# Tuning a nanobody against a cyanobacterial CYTH domain

The target was a CYTH domain-containing protein from Cyanobacteriota, possibly one domain of it: MGLEIERRFLVRGDAWRSLAGPPQRLRQGYLASSAKGITVRLRLQSDGQAWLTLKAAADSSGIARHEFEYSIPASDAEALWALAPHRLEKTRYALELEGGDWVVDCFSDRNAPLVLAEVELDRADQTLTLPDWCVAELTGESRWANAVLASQPVSSWPEQERRRLGLL

The starting binder was this nanobody: QVQLQESGGGLVQAGGSLRLSCAASGYTYRINYMGWYRQAPGKEREFVAAISYDGSTNYADSVKGRFTISRDNAKNTVYLQMNSLKPEDTAVYYCAASRSPSLIARYWGQGTQVTVSS

In silico complex, binder last:
Amino acid sequence: MGLEIERRFLVRGDAWRSLAGPPQRLRQGYLASSAKGITVRLRLQSDGQAWLTLKAAADSSGIARHEFEYSIPASDAEALWALAPHRLEKTRYALELEGGDWVVDCFSDRNAPLVLAEVELDRADQTLTLPDWCVAELTGESRWANAVLASQPVSSWPEQERRRLGLL
Amino acid sequence: QVQLQESGGGLVQAGGSLRLSCAASGYTYRINYMGWYRQAPGKEREFVAAISYDGSTNYADSVKGRFTISRDNAKNTVYLQMNSLKPEDTAVYYCAASRSPSLIARYWGQGTQVTVSS
Repeated sequence: MGLEIERRFLVRGDAWRSLAGPPQRLRQGYLASSAKGITVRLRLQSDGQAWLTLKAAADSSGIARHEFEYSIPASDAEALWALAPHRLEKTRYALELEGGDWVVDCFSDRNAPLVLAEVELDRADQTLTLPDWCVAELTGESRWANAVLASQPVSSWPEQERRRLGLL
Repeated sequence: QVQLQESGGGLVQAGGSLRLSCAASGYTYRINYMGWYRQAPGKEREFVAAISYDGSTNYADSVKGRFTISRDNAKNTVYLQMNSLKPEDTAVYYCAASRSPSLIARYWGQGTQVTVSS
């Protein structure tokens, strides 16, 4: 059984780029999602790999989730993408940074110019030193979950709020 | 943290075979997914093949049936057996690894050159 332990942060500025590896463009389609149910996501990667992922919360904190991932043919993933009611696109960078498996996601289109960081950890109680460019922890906040951003993108948020968050 | 060292590259005639190896060292408990990417001059790095800790494999269409990926978990080593090589397979081959099979490769080797002459 796969257990994903992850913390998420709002990113400001470009300082993280000096730590970044090659970009990977990601298309994500959400076939099913609910607050208490299983999220079913397909992901198409620019390197040609495609994945079907099932996720469910493992606890109430939002830091840990059950995760099941399956490689699927790219042609099936393209068909599922076309059928997905909610979609998002982002560019992911893996970072050379201590403390866990760090990535930075730069969202495009309806979620531009959002930039989020995620770090996968070995344990939920693991101590983590945050870089200065991590300006707010978003772990467990549902509006910032990718599935919710796919259906309620930042472009749909009130302009006053987008301005306050630096998302214009 | 995790270091990846490739070996086994070289020059080979079309139709020939070559076997690449990649040994992982350091915090190897953080890697589950190991594999190979390649980059030809003037082109973007592309996926070739990957294998998870449990032995599940994935191949790019361009190499299916010709390349076989395998791993020795006791040695933290992954192998790429390349048969029926074509000039189009000429590239620098990079070993790659990550914790999750759906993540972009988190760790990269320095690359090994494979040249296939006609």

The site lay mostly on the target's strands and included the aromatic W51, the basic R43 and R92, and the acidic E67, E69, D101, E120 and D122. The nanobody met it chiefly through its CDR3 loop, supported by CDR2 and the framework. All structures and binding outcomes here were computed, and none was measured.

Numbering runs sequentially along each chain, without an antibody scheme. Mutations are always in the binder, and target residues are identified as such.

## CDR3 and the charged strands

S102D was predicted to diminish binding relative to the starting design. The serine's backbone had hydrogen-bonded to target R43. Aspartate lost that bond and sat near target E4, E67, E69 and E120, where like charges probably repelled it.

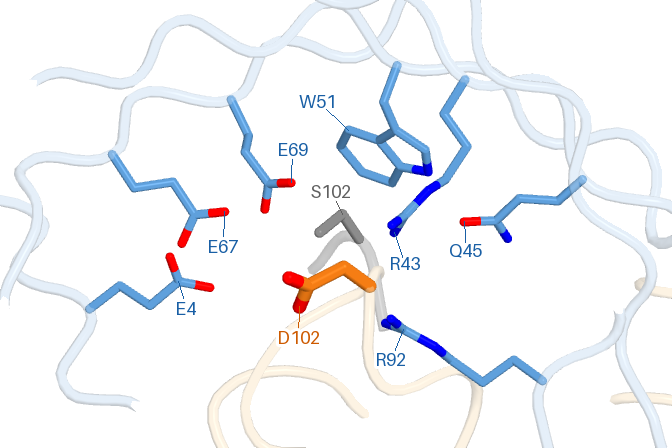
S102D, with the old side chain gray, the new one orange, and target residues including R43, E67 and E69 blue. Only one of the repeated predictions is pictured each time, with dashes for its possible hydrogen bonds; a bond that most other predictions lack is treated as absent in the text.

Together, S52F, S102E and I104P were predicted to diminish binding greatly. S52 in CDR2 had no steady contact, whereas I104 had rested against target Q24. The mutant could not be placed reliably, so its contacts were unknown, but another acid at 102 and a backbone-restricting proline were both plausible liabilities.

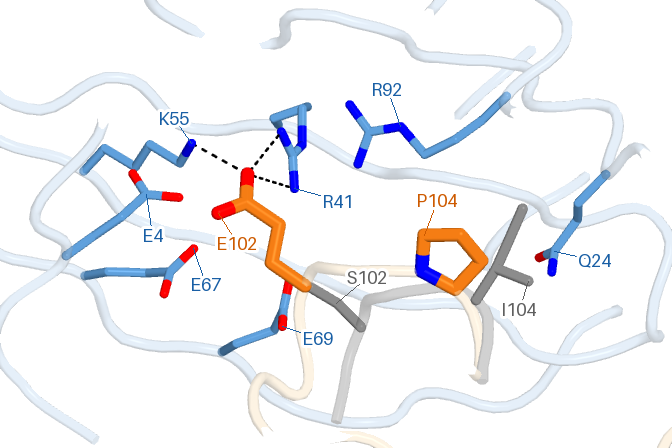
S102E and I104P, with target Q24, E67, E69 and R92.

L103Y left predicted binding about the same. Leucine had only grazed target R92 and E120. Tyrosine hydrogen-bonded to target E6, and the binder's S102 backbone gained a bond to target E69. Such bonds may only repay the cost of displacing water, and the mutation was not kept.

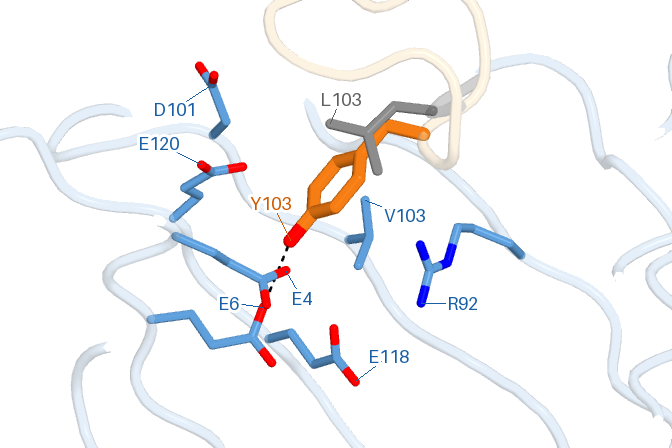
L103Y, with target E6, R92 and E120.

The combination of S100K, P101L and R106D was predicted to diminish binding sharply. S100 had lain lightly against target E69 and E120, P101 had packed against target W51, and R106 had hydrogen-bonded to the backbone of target L95 and L97. No dependable arrangement emerged, and the loss could not be assigned to one mutation.

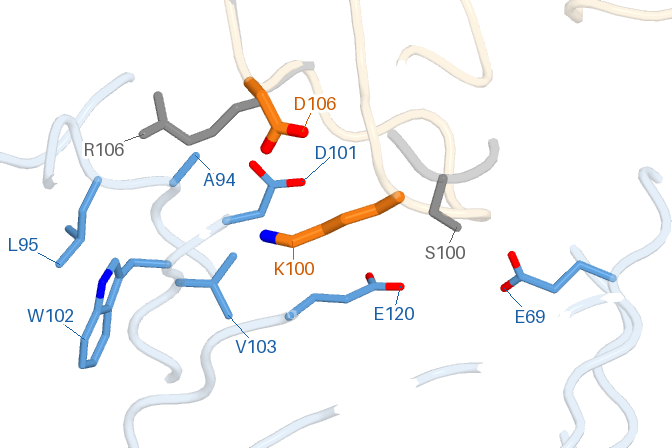
R106D and S100K laid onto the earlier design's pose, with target E69, L95, D101 and E120.

A mutant carrying Y33D, S102L and L103M was predicted to diminish binding. It exchanged a CDR1 ring at the edge of target W51 for an acid, and put a hydrophobic leucine in the polar surroundings of position 102. Either might have been costly, but its placement was too uncertain to tell.

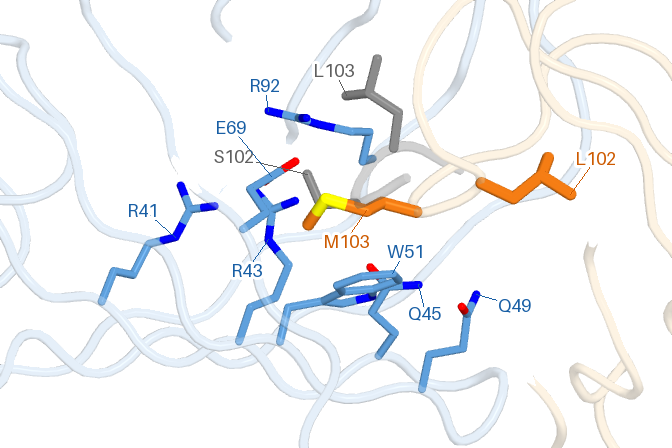
L103M and S102L, with target R43, W51, E69 and R92.

Y33W, S102Q and I104L also diminished predicted binding. The original residues had met target W51, R43 and Q24, respectively, and the new contacts could not be established. Keeping each position aromatic, polar or aliphatic as before was not enough.

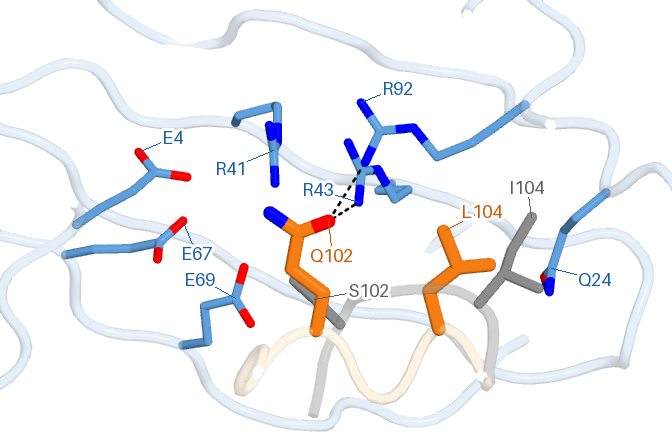
S102Q and I104L, with target Q24, R43, E69 and R92.

With Y33F, S100G and R106N, binding was predicted to diminish greatly. Glycine may have loosened CDR3, and asparagine may have fallen short of the target backbone that R106 had reached. Without a trustworthy model of the complex, both ideas remained conjecture.

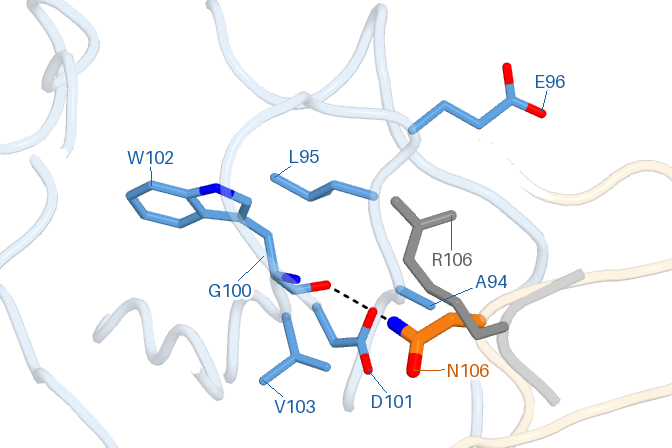
R106N, with target A94, L95, D101 and W102.

S102M alone was predicted to diminish binding severely. Where serine had allowed a backbone bond to target R43, methionine left no convincing way for the binder to sit. A long, nonpolar side chain seemed ill suited to this charged patch.

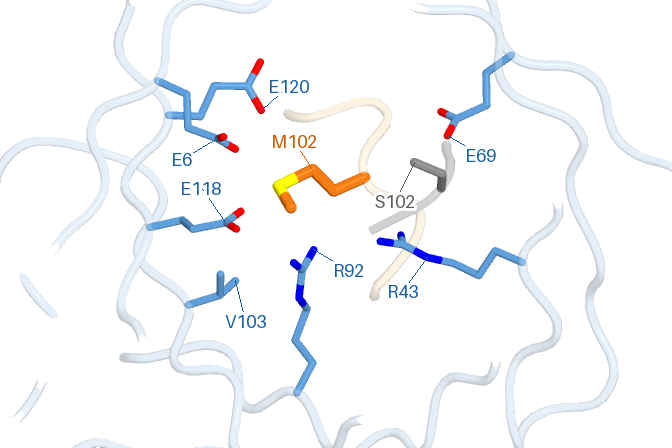
S102M, with target R43, E69, R92 and E120.

S102T was predicted to diminish binding too. Threonine kept a hydroxyl but only brushed target R43 and Q45, without the backbone bond. The binder shifted, and its R99 stopped packing against target E120. That one added methyl group did this suggested a tight constraint on space or loop shape.

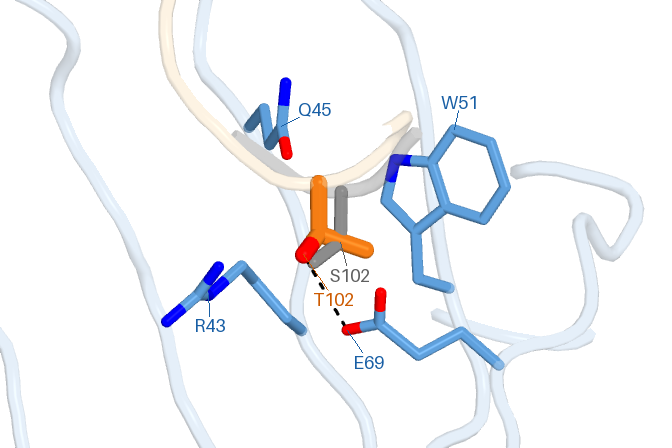
S102T, with target R43, Q45, W51 and E69.

## CDR3 and its flanks

Y33G, R99N and Y107D were together predicted to diminish binding greatly. R99 had formed salt bridges with target D101 and D122, and Y107 had lain at the edge of target D101. Removing a positive charge and adding a negative one probably suited this acidic patch poorly, although the ring at 33 also went and the new geometry was unresolved.

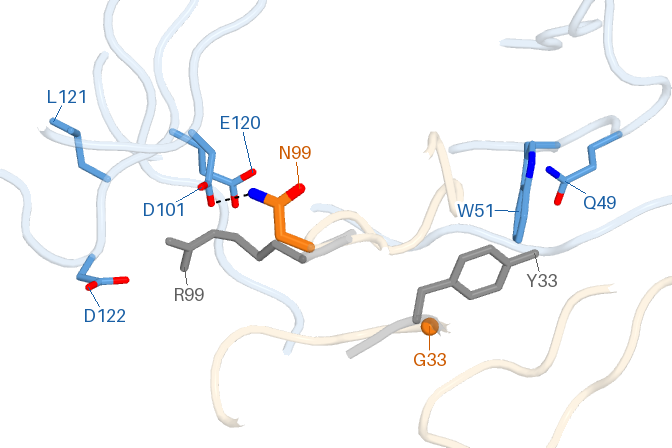
R99N and Y33G, with target W51, D101, E120 and D122.

Y33V, P101R and R106S made little difference to predicted binding and were not retained. V33 had no steady contact, R101 only skimmed target W51 and E69, and S106 lost the arginine's bonds to the target backbone. The binder shifted, however, and new contacts may have compensated. Its framework E44 formed a salt bridge with target R25, its R45 met target P22, and its S102 backbone bonded to target E69.

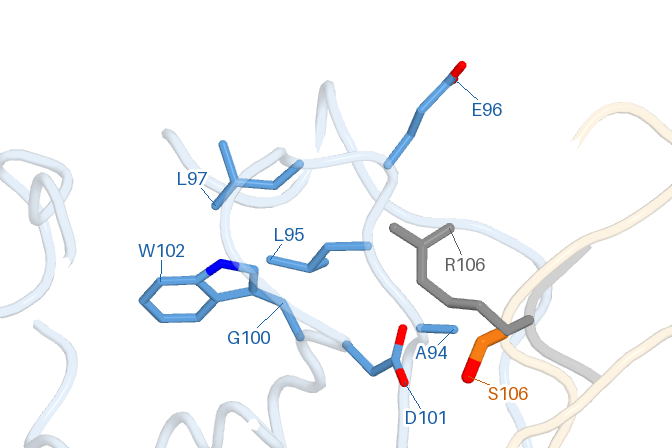
R106S, with target L95, L97 and D101.

Predicted binding was likewise about unchanged by R106Y, which was set aside. Tyrosine packed against target A94 and D101 and hydrogen-bonded to the backbone of target L95 and W102. It apparently did a job similar to arginine's, suggesting that positive charge was dispensable here.

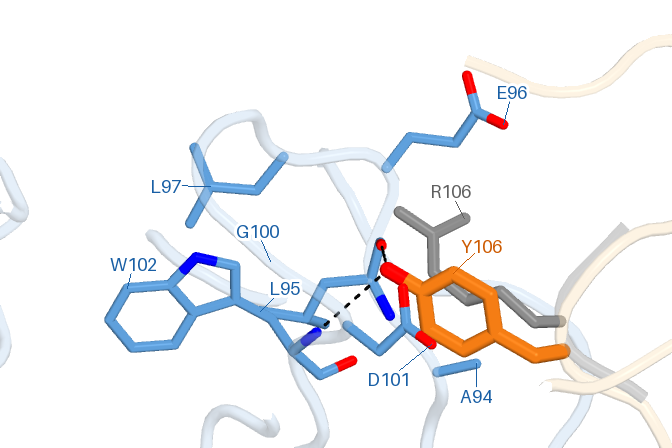
R106Y, with target A94, L95, D101 and W102.

S102K was predicted to diminish binding. Lysine traded the bond to target R43 for salt bridges with target E4 and E6, but the binder moved. Its R99 lost the packing against target E120 and the bridge to target D122, and its P101 came off target W51. The new charge pairs seemed to cost more than they returned.

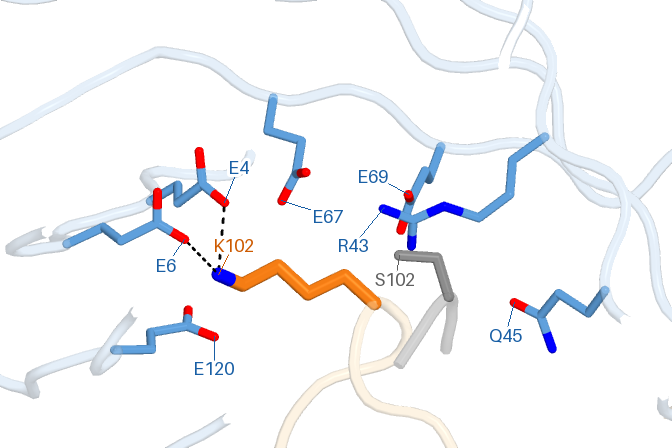
S102K, with target E4, E6, R43 and E120.

Combining Y29K, P101W and S102Y diminished predicted binding. Y29 in CDR1 had made only glancing contact with target D122. Two large rings replacing compact residues beside target W51 and R43 may have crowded the loop, but no reliable structure was available to confirm it.

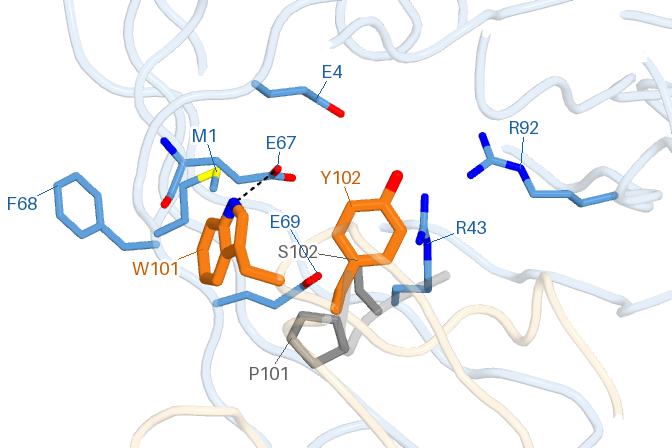
S102Y and P101W, with target R43, E67, F68 and E69.

Y107F was predicted to diminish binding. Without its hydroxyl, the residue lost its faint contact with target D101, and the binder's P101 no longer packed against target W51. The hydroxyl may have helped position the loop. The starting sequence remained the best design so far.

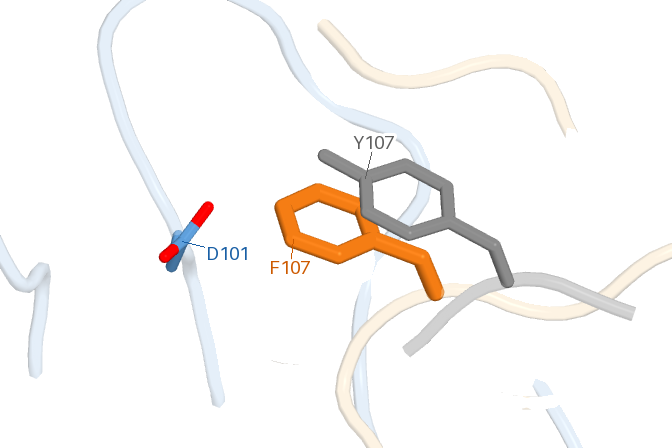
Y107F, with target D101.

## CDR2 and the hydrophobic stretch of CDR3

Y53R, I104L and A105F were predicted to boost binding greatly, and this mutant became the best design so far. L104 kept isoleucine's packing against target Q24 and also reached target R92. F105 lightly touched target Q49 as well as target A94, while position 53 in CDR2 had no steady contact before or after. Nearby, the binder's L103 settled against target D101 and E120, and its R106 gained a bond to the backbone of target G100.

The loop appeared better seated, plausibly because leucines can pack against the carbon portions of polar side chains. No single mutation could take the credit, and I104L had already appeared in a mutant that fared worse.

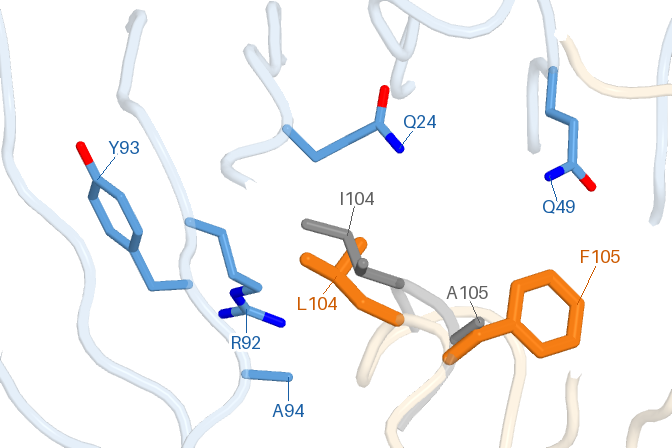
I104L and A105F, with target Q24, Q49, R92 and A94.

On that new background, F105L was predicted to diminish binding. Leucine still grazed target A94 but no longer reached target Q49. The binder's Y33 lost its bond to target Q49 and its packing against target W51, and its S102 lost the bond to target R43. New packing elsewhere in CDR3 apparently did not compensate. Phenylalanine was kept, and its ring may have helped hold these other residues in place.

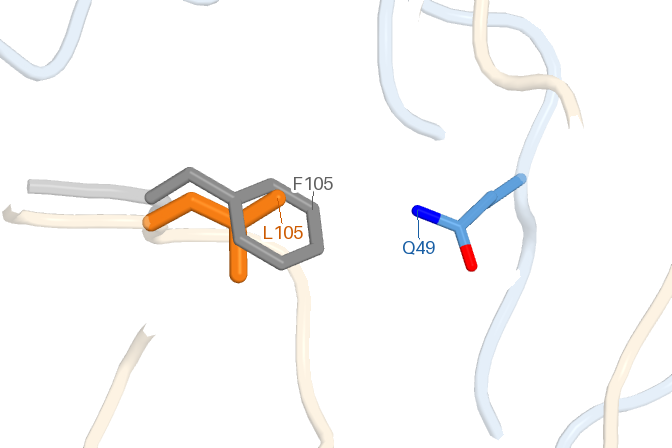
F105L, with target Q49.

S52L was predicted to boost binding over the best design so far, and it was retained. Neither serine nor leucine made steady contact with the target, so the contacts did not explain the gain.

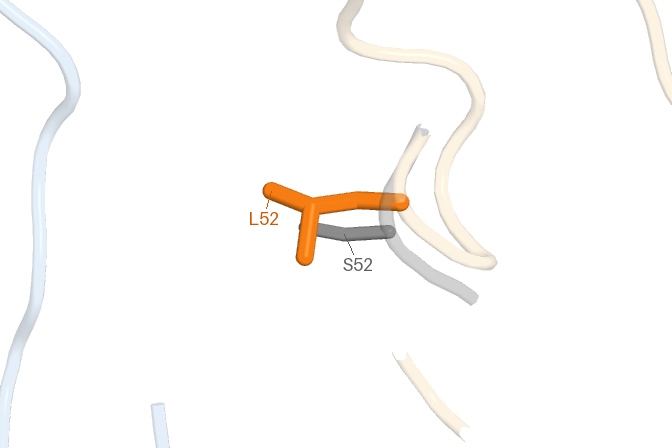
S52L, with no target residue close enough to be drawn.

## The whole interface

The overall best design carried S52L, Y53R, I104L and A105F, which together were predicted to boost binding greatly over the start.

Its sequence was: QVQLQESGGGLVQAGGSLRLSCAASGYTYRINYMGWYRQAPGKEREFVAAILRDGSTNYADSVKGRFTISRDNAKNTVYLQMNSLKPEDTAVYYCAASRSPSLLFRYWGQGTQVTVSS

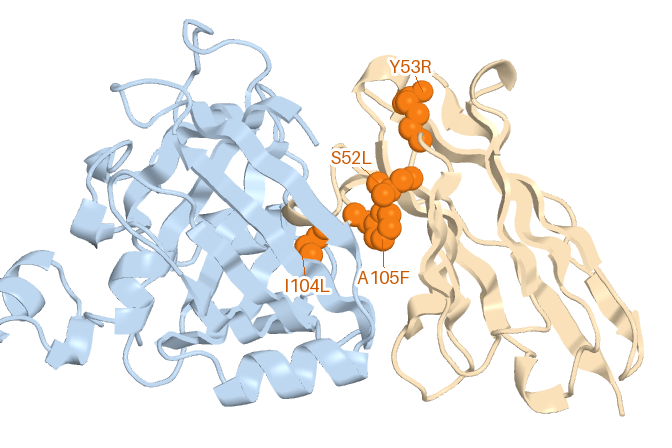
The final complex, with the target pale blue, the binder pale orange, and the side chains changed by S52L, Y53R, I104L and A105F as orange spheres.

In this confidently modelled interface, the predictions favored positive side chains facing target D101 and D122. The binder's R30 and R99 formed salt bridges with both. Its R106 bridged to target D101 and bonded to the nearby target backbone, although tyrosine had served about equally in the starting design. The binder's aromatic Y33, Y37 and F47 covered the patch around target D47, Q49 and W51, and its N58 bonded to target S71.

Within CDR3, the favored design had P101 against target W51 and E69, a small serine at 102 with backbone bonds to target R43 and R92, and leucines at 103 and 104 for packing. The predictions also preferred phenylalanine at 105, tyrosine at 107 and leucine at 52 in CDR2, despite little or no direct contact. They argued against trimming F105 or Y107 and, less directly, against making the loop's flanks more acidic. Most consistently, they disfavored replacing the binder's S102, whether with an acidic, basic, hydrophobic or slightly larger polar residue.